# A nanobody against a phage coil containing protein

The nanobody covers a surface made mostly of strands near the N-terminus of a coil containing protein from an unclassified Caudoviricetes phage. Structures and binding effects alike are model predictions, and experiments might show something different.

Target sequence: MSTNYVLLDNAKGSVECLEHSNKFDLELGVGSVEPHYLSLDNLTLEELKEINQQLTNLISYFDPDYRECKVD

Starting nanobody: QVQLQESGGGLEQAGDSLRLSCAASGLTSSTYAMGWFRQAPGKEREFVAYILSGSGRTYYTNSVKGRFTISRDNAKNTVYLQMNSLKPEDTAVYYCARNDNGLPTNDPEFYDYWGQGTQVTVSS

Predicted starting complex, target first:
């Protein structure tokens, strides 16, 4: 069975990560009335880290003061 | 203090339908999901379905997929579970729950508020 982690949930849609046996399905939901779902299945933790690194790079490019919320 | 109240439980025959309601007060921007769980005698509470507050995304445990539908009416602050094609193994106390924490969304340990439960009994 999967353990479901919600990464984004708003009027635009949802992004969820479904963990099963140390693999991860990244699932996007679009539309609220008759939603459409697409899934990138069986990602490894390293692939999740790669996505995270690129998102961090992207955000930092557009927001020079961006840092992950860390305690200083 | 009474934030979730389930109703609609009862005795049904296999193949029948039943709709549960959960009147929820104080759904806030911090409310992440509403869920239904159930507990059969002698078993641990198990996940049935959730609906996300933002997108309306729904998710179901495999044994109820295609038979049960979770929905909500934001104007009434009410969440529903439409249960079709009932089976004797659906017999349980059904609980409505509210998750303000987000992760994991199908894990009862992460639900902060619970209703008192409504009994559903399905005879063969």
């Amino acid at each position: 069975m999967s353990t479901n982690y919600v990464l984004l949930d708003n009027a635009k849609g949802s992004v969820e990560c479904l963990e099963h046996s140390n693999k991860f399905d990244l699932e996007l939901g679009v539309g609220s009335v008759e939603p459409h779902y697409l899934s990138l299945d069986n990602l490894t933790l390293e692939e999740l880290k790669e996505i995270n690194q690129q998102l961090t790079n992207l955000i930092s490019y557009f927001d020079p003061d961006y840092r992950e919320c860390k305690v200083d | 203090q009474v934030q979730l109240q389930e109703s609609g439980g009862g005795l049904e025959q296999a193949g029948d339908s039943l709709r549960l309601s959960c009147a929820a007060s104080g759904l806030t921007s911090s409310t992440y999901a509403m869920g239904w769980f159930r507990q059969a005698p002698g078993k641990e509470r198990e996940f049935v379905a959730y609906i996300l507050s933002g997108s309306g995304r729904t998710y179901y445990t495999n044994s109820v997929k295609g038979r049960f539908t979770i929905s909500r009416d934001n104007a009434k602050n009410t969440v529903y579970l439409q249960m079709n094609s009932l089976k004797p193994e659906d017999t349980a106390v059904y609980y409505c729950a509210r998750n303000d924490n987000g992760l994991p969304t199908n894990d009862p340990e992460f639900y902060d508020y619970w209703g008192q439960g409504t009994q559903v009994t399905v005879s063969s």

Numbering is sequential along each chain and follows no antibody scheme. Initially, the nanobody's CDR3 lies along target Thr3 to Val6, while CDR2 reaches target Asp9, Glu16 and their neighbours. Every swap is in the nanobody, and each variant is built on and compared with the running best.

## Pro104Phe

Pro104Phe, in CDR3, is expected to reduce affinity. Proline packs against target Thr3 and Tyr5, whereas the phenylalanine variant cannot be placed reliably. The larger ring may fit poorly there, and the starting design stays.

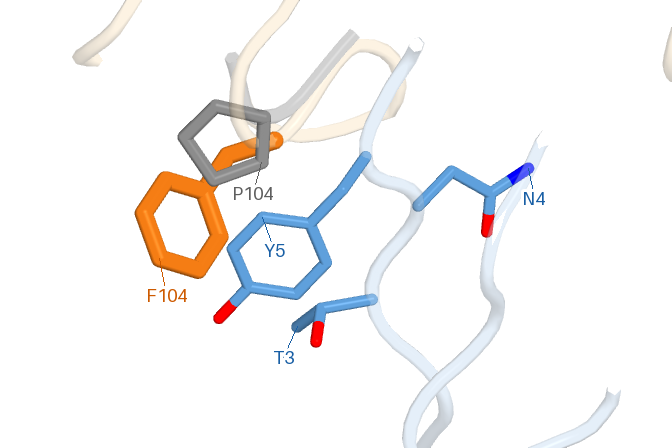
Pro104Phe beside target Thr3, Asn4 and Tyr5, with the old side chain gray, the new one orange and target residues blue. Here and below, any dashes link polar atoms that lie close in one sampled model; the text follows the consensus of the predictions, so the two can differ.

## Gly102Tyr and Pro104Arg

With Gly102Tyr and Pro104Arg, the modelled interaction gets much stronger. Gly102 has no lasting contact, but tyrosine packs on target Val6 and Asp9, hydrogen-bonds to Asp9 and pairs its backbone with that of Val6. Arg104 keeps proline's packing on target Thr3 and Tyr5 and adds a backbone hydrogen bond with Asn4.

CDR3 thus seems to pair with the target strand more fully, though neither swap can be credited alone. Both enter the running best.

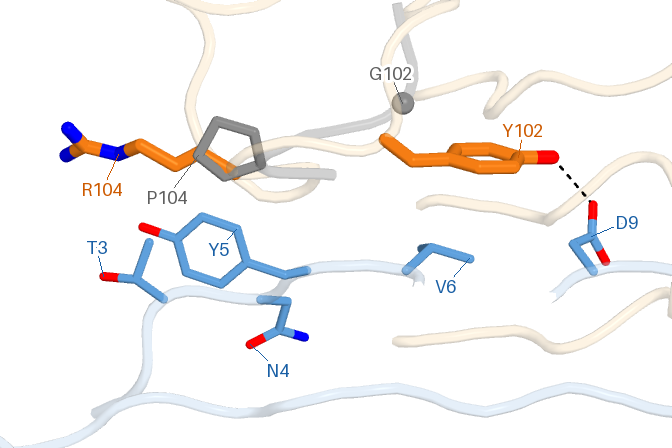
Gly102Tyr and Pro104Arg along target Thr3, Asn4, Tyr5, Val6 and Asp9.

## Leu52Gly

Leu52Gly, in CDR2, is expected to reduce affinity sharply. Leucine rests against target Val6 and Asp9, and without it no dependable complex emerges. Removing the side chain probably leaves a gap and loosens the loop, so leucine stays.

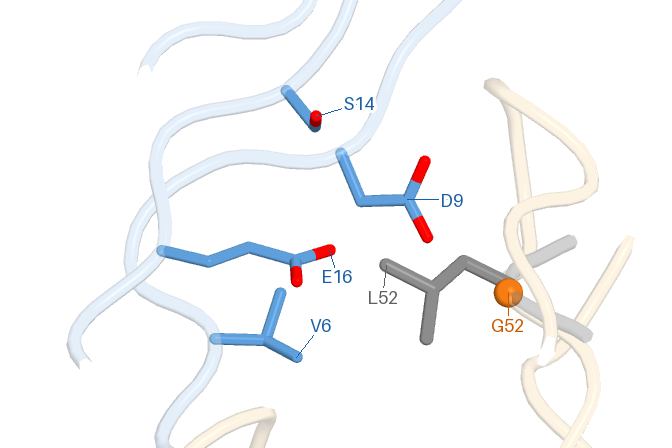
Leu52Gly near target Val6, Asp9, Ser14 and Glu16.

## Ser55His and Arg104Thr

Combining Ser55His with Arg104Thr makes the modelled interaction much weaker. Ser55 hydrogen-bonds to target Asp9 through both backbone and hydroxyl and sits against Gly13, while Arg104 lies along the target's first strand. The variant's placement is uncertain, and either crowding at 55 or lost packing at 104 could be responsible. Neither swap is kept.

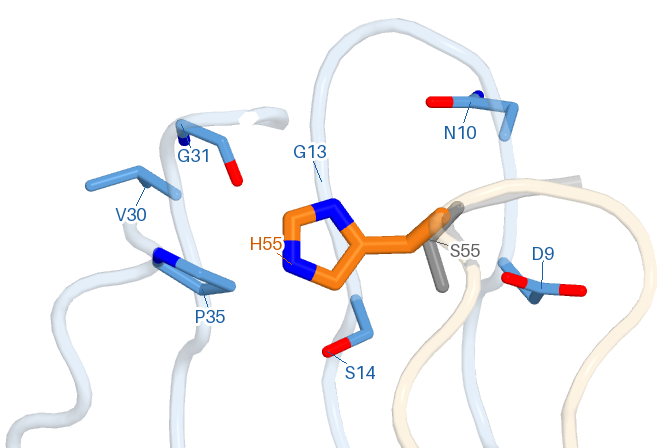
Ser55His near target Asp9, Asn10, Gly13 and Ser14.

## Asn106Leu

Asn106Leu, in CDR3, is expected to reduce affinity. Asparagine hydrogen-bonds to the backbone of target Ser2 and Asn4. Leucine packs on Thr3 and Asn4 and bonds to Thr3 through its own backbone, but its side chain cannot replace those polar links.

Nanobody Tyr59 also loses its bond to target Ser2. New bonds from Arg104 to target Tyr5 and from Thr105 to target Asn4 apparently fail to compensate, and asparagine stays.

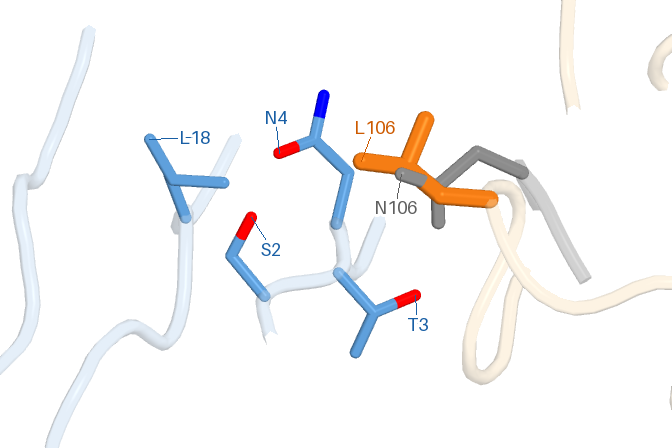
Asn106Leu beside target Ser2, Thr3, Asn4 and Leu18.

## Tyr102Ile and Thr105Lys

Under Tyr102Ile and Thr105Lys, the modelled interaction gets far weaker. Tyr102 engages target Val6 and Asp9, and Thr105 pairs its backbone with target Asn4. The variant has no trustworthy binding geometry. Isoleucine lacks tyrosine's ring and hydroxyl, but this pair cannot show whether that matters. Both swaps are dropped.

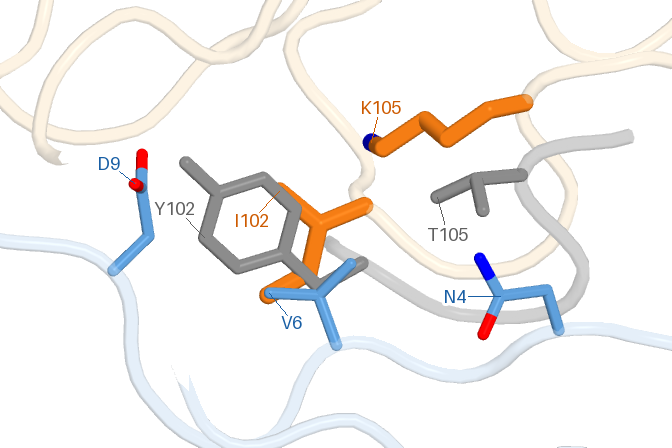
Tyr102Ile and Thr105Lys near target Asn4, Val6 and Asp9.

## Thr105Lys

Thr105Lys alone is expected to reduce affinity greatly. Threonine's backbone pairing with target Asn4 gives way to an uncertain complex. Lysine could make the same bond, so the cause may be its bulk or charge, or the loss of a branched residue that favors strand geometry.

This swap could account for the previous result, leaving Ile102 unjudged. Threonine stays.

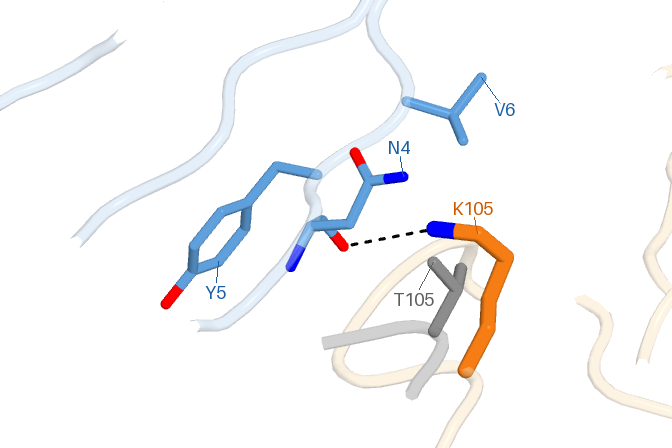
Thr105Lys beside target Asn4, Tyr5 and Val6.

## Arg104Phe

Arg104Phe leaves the modelled interaction much weaker. Arginine packs on target Thr3 and Tyr5 and pairs with Asn4, while phenylalanine again yields no reliable placement. A flexible chain may settle here more easily than a bulky aromatic ring. Since phenylalanine also has the backbone NH that proline lacks, that group alone seems insufficient. Arginine is retained.

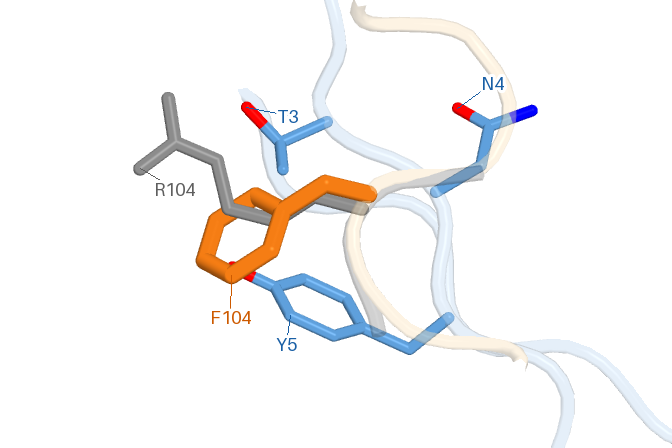
Arg104Phe beside target Thr3, Asn4 and Tyr5.

## Thr31Asn and Leu103Trp

Together, Thr31Asn and Leu103Trp are expected to enhance affinity. In CDR1, Thr31 only grazes target Asp9, whereas asparagine hydrogen-bonds to its backbone. In CDR3, tryptophan packs on target Tyr5 as leucine does, presumably over a broader area. Either or both may supply the gain, and both join the running best.

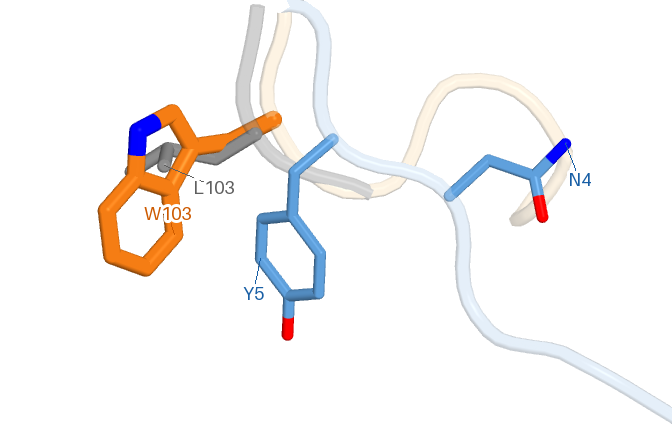
Leu103Trp beside target Asn4 and Tyr5.

## Leu52Lys and Asn106Gln

The modelled interaction becomes far weaker with Leu52Lys and Asn106Gln. Leucine's packing on target Val6 and Asp9 and asparagine's bonds to Ser2 and Asn4 give way to a complex the model cannot settle. Lysine brings charge to a packing site, and glutamine's amide may reach too far. Their effects cannot be separated, and neither is kept.

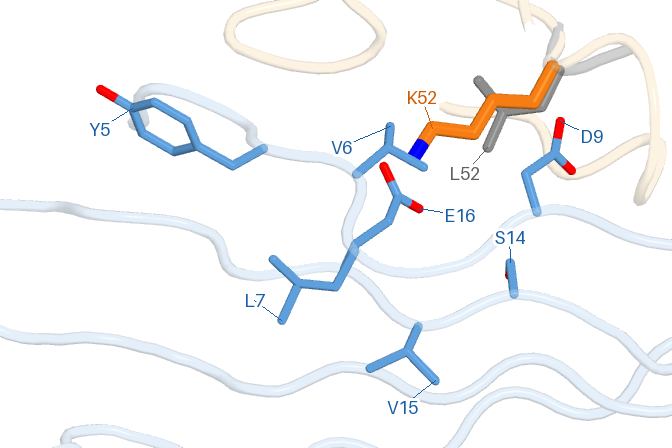
Leu52Lys near target Val6, Asp9 and Glu16, with the variant laid onto the earlier design's pose.

## Leu52Gln and Arg104Thr

Leu52Gln with Arg104Thr is expected to reduce affinity substantially. Leu52 covers target Val6 and Asp9, and Arg104 lies on Thr3 and Tyr5, here also hydrogen-bonding to Tyr5. The variant's position is too doubtful for contacts to be read. Glutamine may be too polar or threonine too short, and the running best is unchanged.

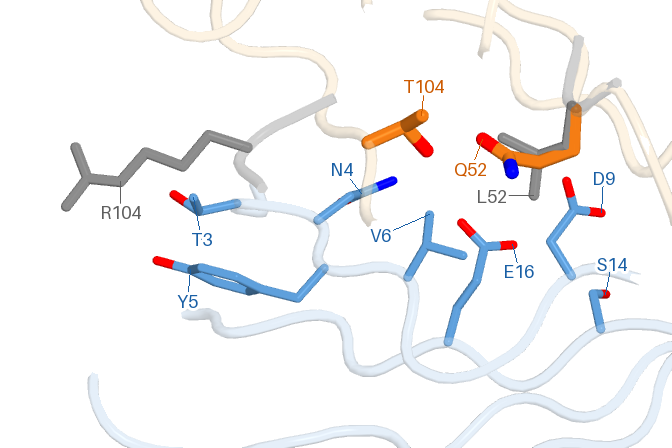
Leu52Gln and Arg104Thr near target Thr3, Tyr5, Val6 and Asp9, with the variant laid onto the earlier design's pose.

## Ser55Arg

With Ser55Arg, the modelled interaction gets much weaker. Arginine keeps the backbone bond to target Asp9 and packs on Asn10 as well as Gly13, but serine's side-chain bond to Asp9 is gone. Despite the opposite charges, no salt bridge replaces it. The site seems to suit a small hydrogen-bond donor, and serine stays.

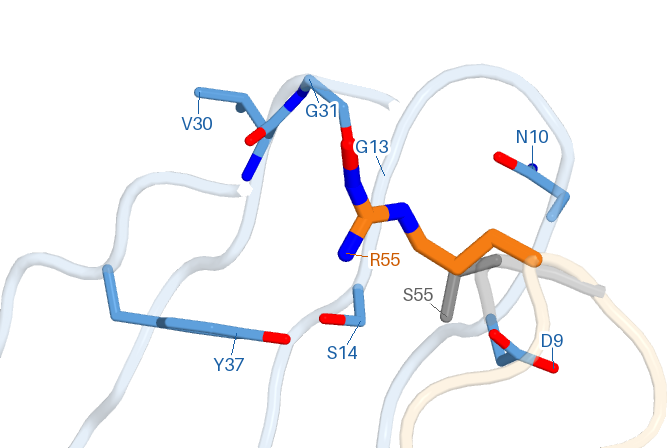
Ser55Arg near target Asp9, Asn10 and Gly13.

## Tyr50His and Gly56Asn

Tyr50His and Gly56Asn, both in CDR2, are expected to reduce affinity by a wide margin. Tyrosine hydrogen-bonds to target Asn4 and Glu16, which the shorter histidine hardly reaches. Gly56 brushes target Asp9, while asparagine holds no contact.

Nanobody Tyr59 also loses target Ser2, Asn4 and Leu18, although Thr105 gains a bond to Asn4 and Asn106 packs on Thr3. Losing tyrosine's bridge is a plausible cause, but replacing glycine could also distort the loop. Both swaps are discarded.

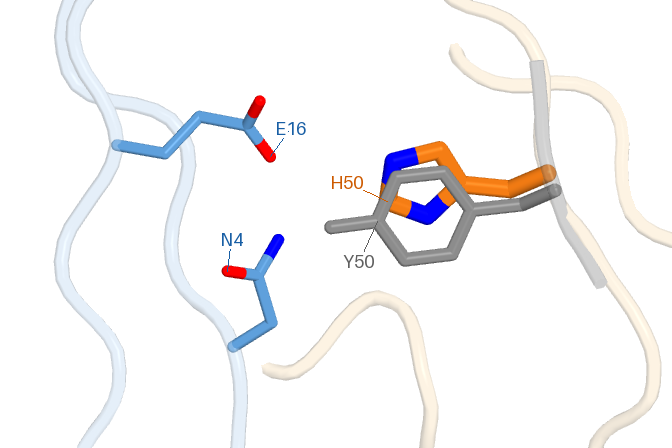
Tyr50His beside target Asn4 and Glu16.

## Trp103Leu and Asn106Ser

Trp103Leu paired with Asn106Ser gives a much weaker modelled interaction. Leucine still packs on target Tyr5. Serine trades asparagine's bonds to target Ser2 and Asn4 for one to Thr3, and nanobody Tyr59 again loses Ser2. The resemblance to Asn106Leu suggests that the amide matters, though the smaller residue at 103 may contribute. Neither is carried forward.

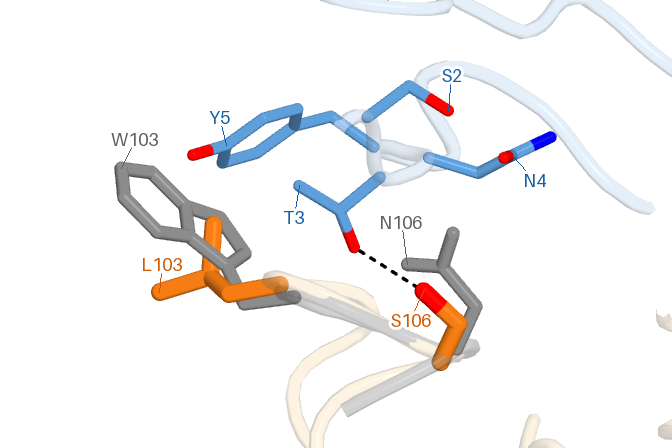
Trp103Leu and Asn106Ser along target Ser2, Thr3, Asn4 and Tyr5.

## Ser55Thr

Ser55Thr is expected to reduce affinity. Threonine preserves the bonds to target Asp9 and the packing on Gly13, and also touches Ser14, so the contacts do not explain the loss. Its extra methyl may strain a tight fit. Serine remains.

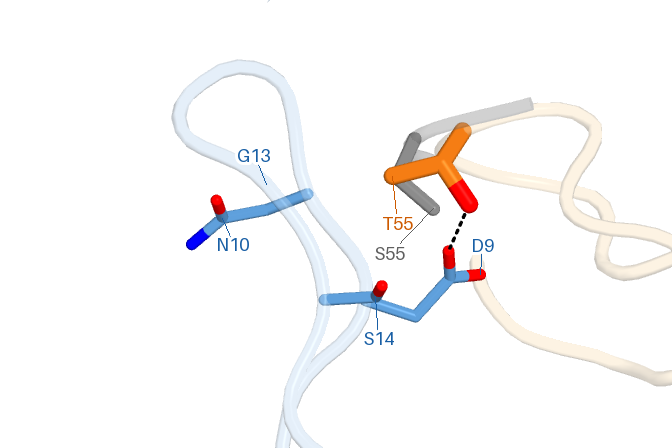
Ser55Thr near target Asp9, Gly13 and Ser14.

## Arg57Met

With Arg57Met, in CDR2, the modelled interaction gets stronger. Arginine packs on target Glu16 and Tyr37 and forms salt bridges with Glu16 and Glu27. Methionine gives up those bridges and settles among Ser14, Gly29, Val30, Pro35 and Tyr37.

Nanobody Tyr50 and Leu52 now pack on target Glu16, and the backbone of Thr58 bonds to target Tyr37. Filling this largely nonpolar patch seems worth more than the charge pairs, which compete with water. The swap is kept.

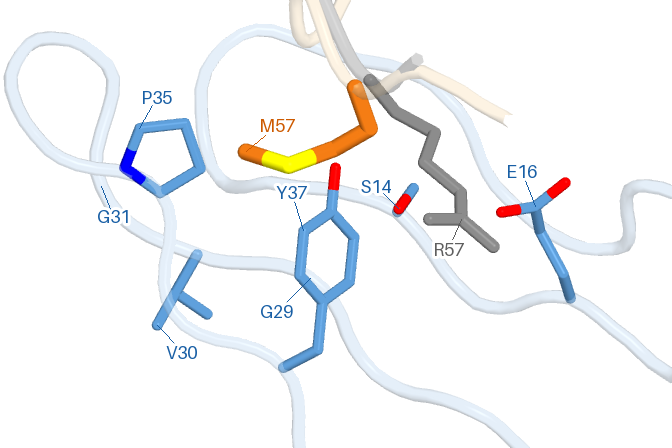
Arg57Met among target Ser14, Glu16, Gly29, Val30, Pro35 and Tyr37.

## The resulting design

The best design overall carries Thr31Asn, Arg57Met, Gly102Tyr, Leu103Trp and Pro104Arg. Its interface is modelled with confidence, and its predicted interaction is far stronger than the starting design's.

Final nanobody: QVQLQESGGGLEQAGDSLRLSCAASGLTSSNYAMGWFRQAPGKEREFVAYILSGSGMTYYTNSVKGRFTISRDNAKNTVYLQMNSLKPEDTAVYYCARNDNYWRTNDPEFYDYWGQGTQVTVSS

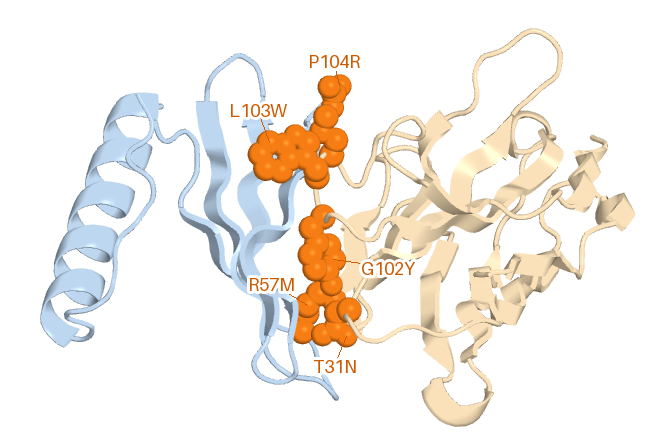
The whole final complex, with the target pale blue, the nanobody pale orange and side chains that differ from the start as orange spheres.

## What this target wants

The predictions favor a CDR3 that pairs backbone to backbone with target Asn4 and Val6. Along it, they favor tyrosine at 102 to reach Asp9, tryptophan at 103 and arginine at 104 against Tyr5, threonine at 105, and asparagine at 106 to bond with Ser2 and Asn4.

In CDR2, they favor Tyr50 bridging target Asn4 and Glu16, nonpolar Leu52 on Val6, small Ser55 bonding to Asp9, and Met57 in the patch by Val30, Pro35 and Tyr37. Nanobody Tyr59 covers target Asn4 and Leu18, and Asn31 adds a bond to the Asp9 backbone. The choices at 31, 50, 102 and 103 rest on paired swaps and are less certain.

The predictions argue against glycine at 52, residues larger than serine at 55, phenylalanine at 104, lysine at 105 and leucine at 106.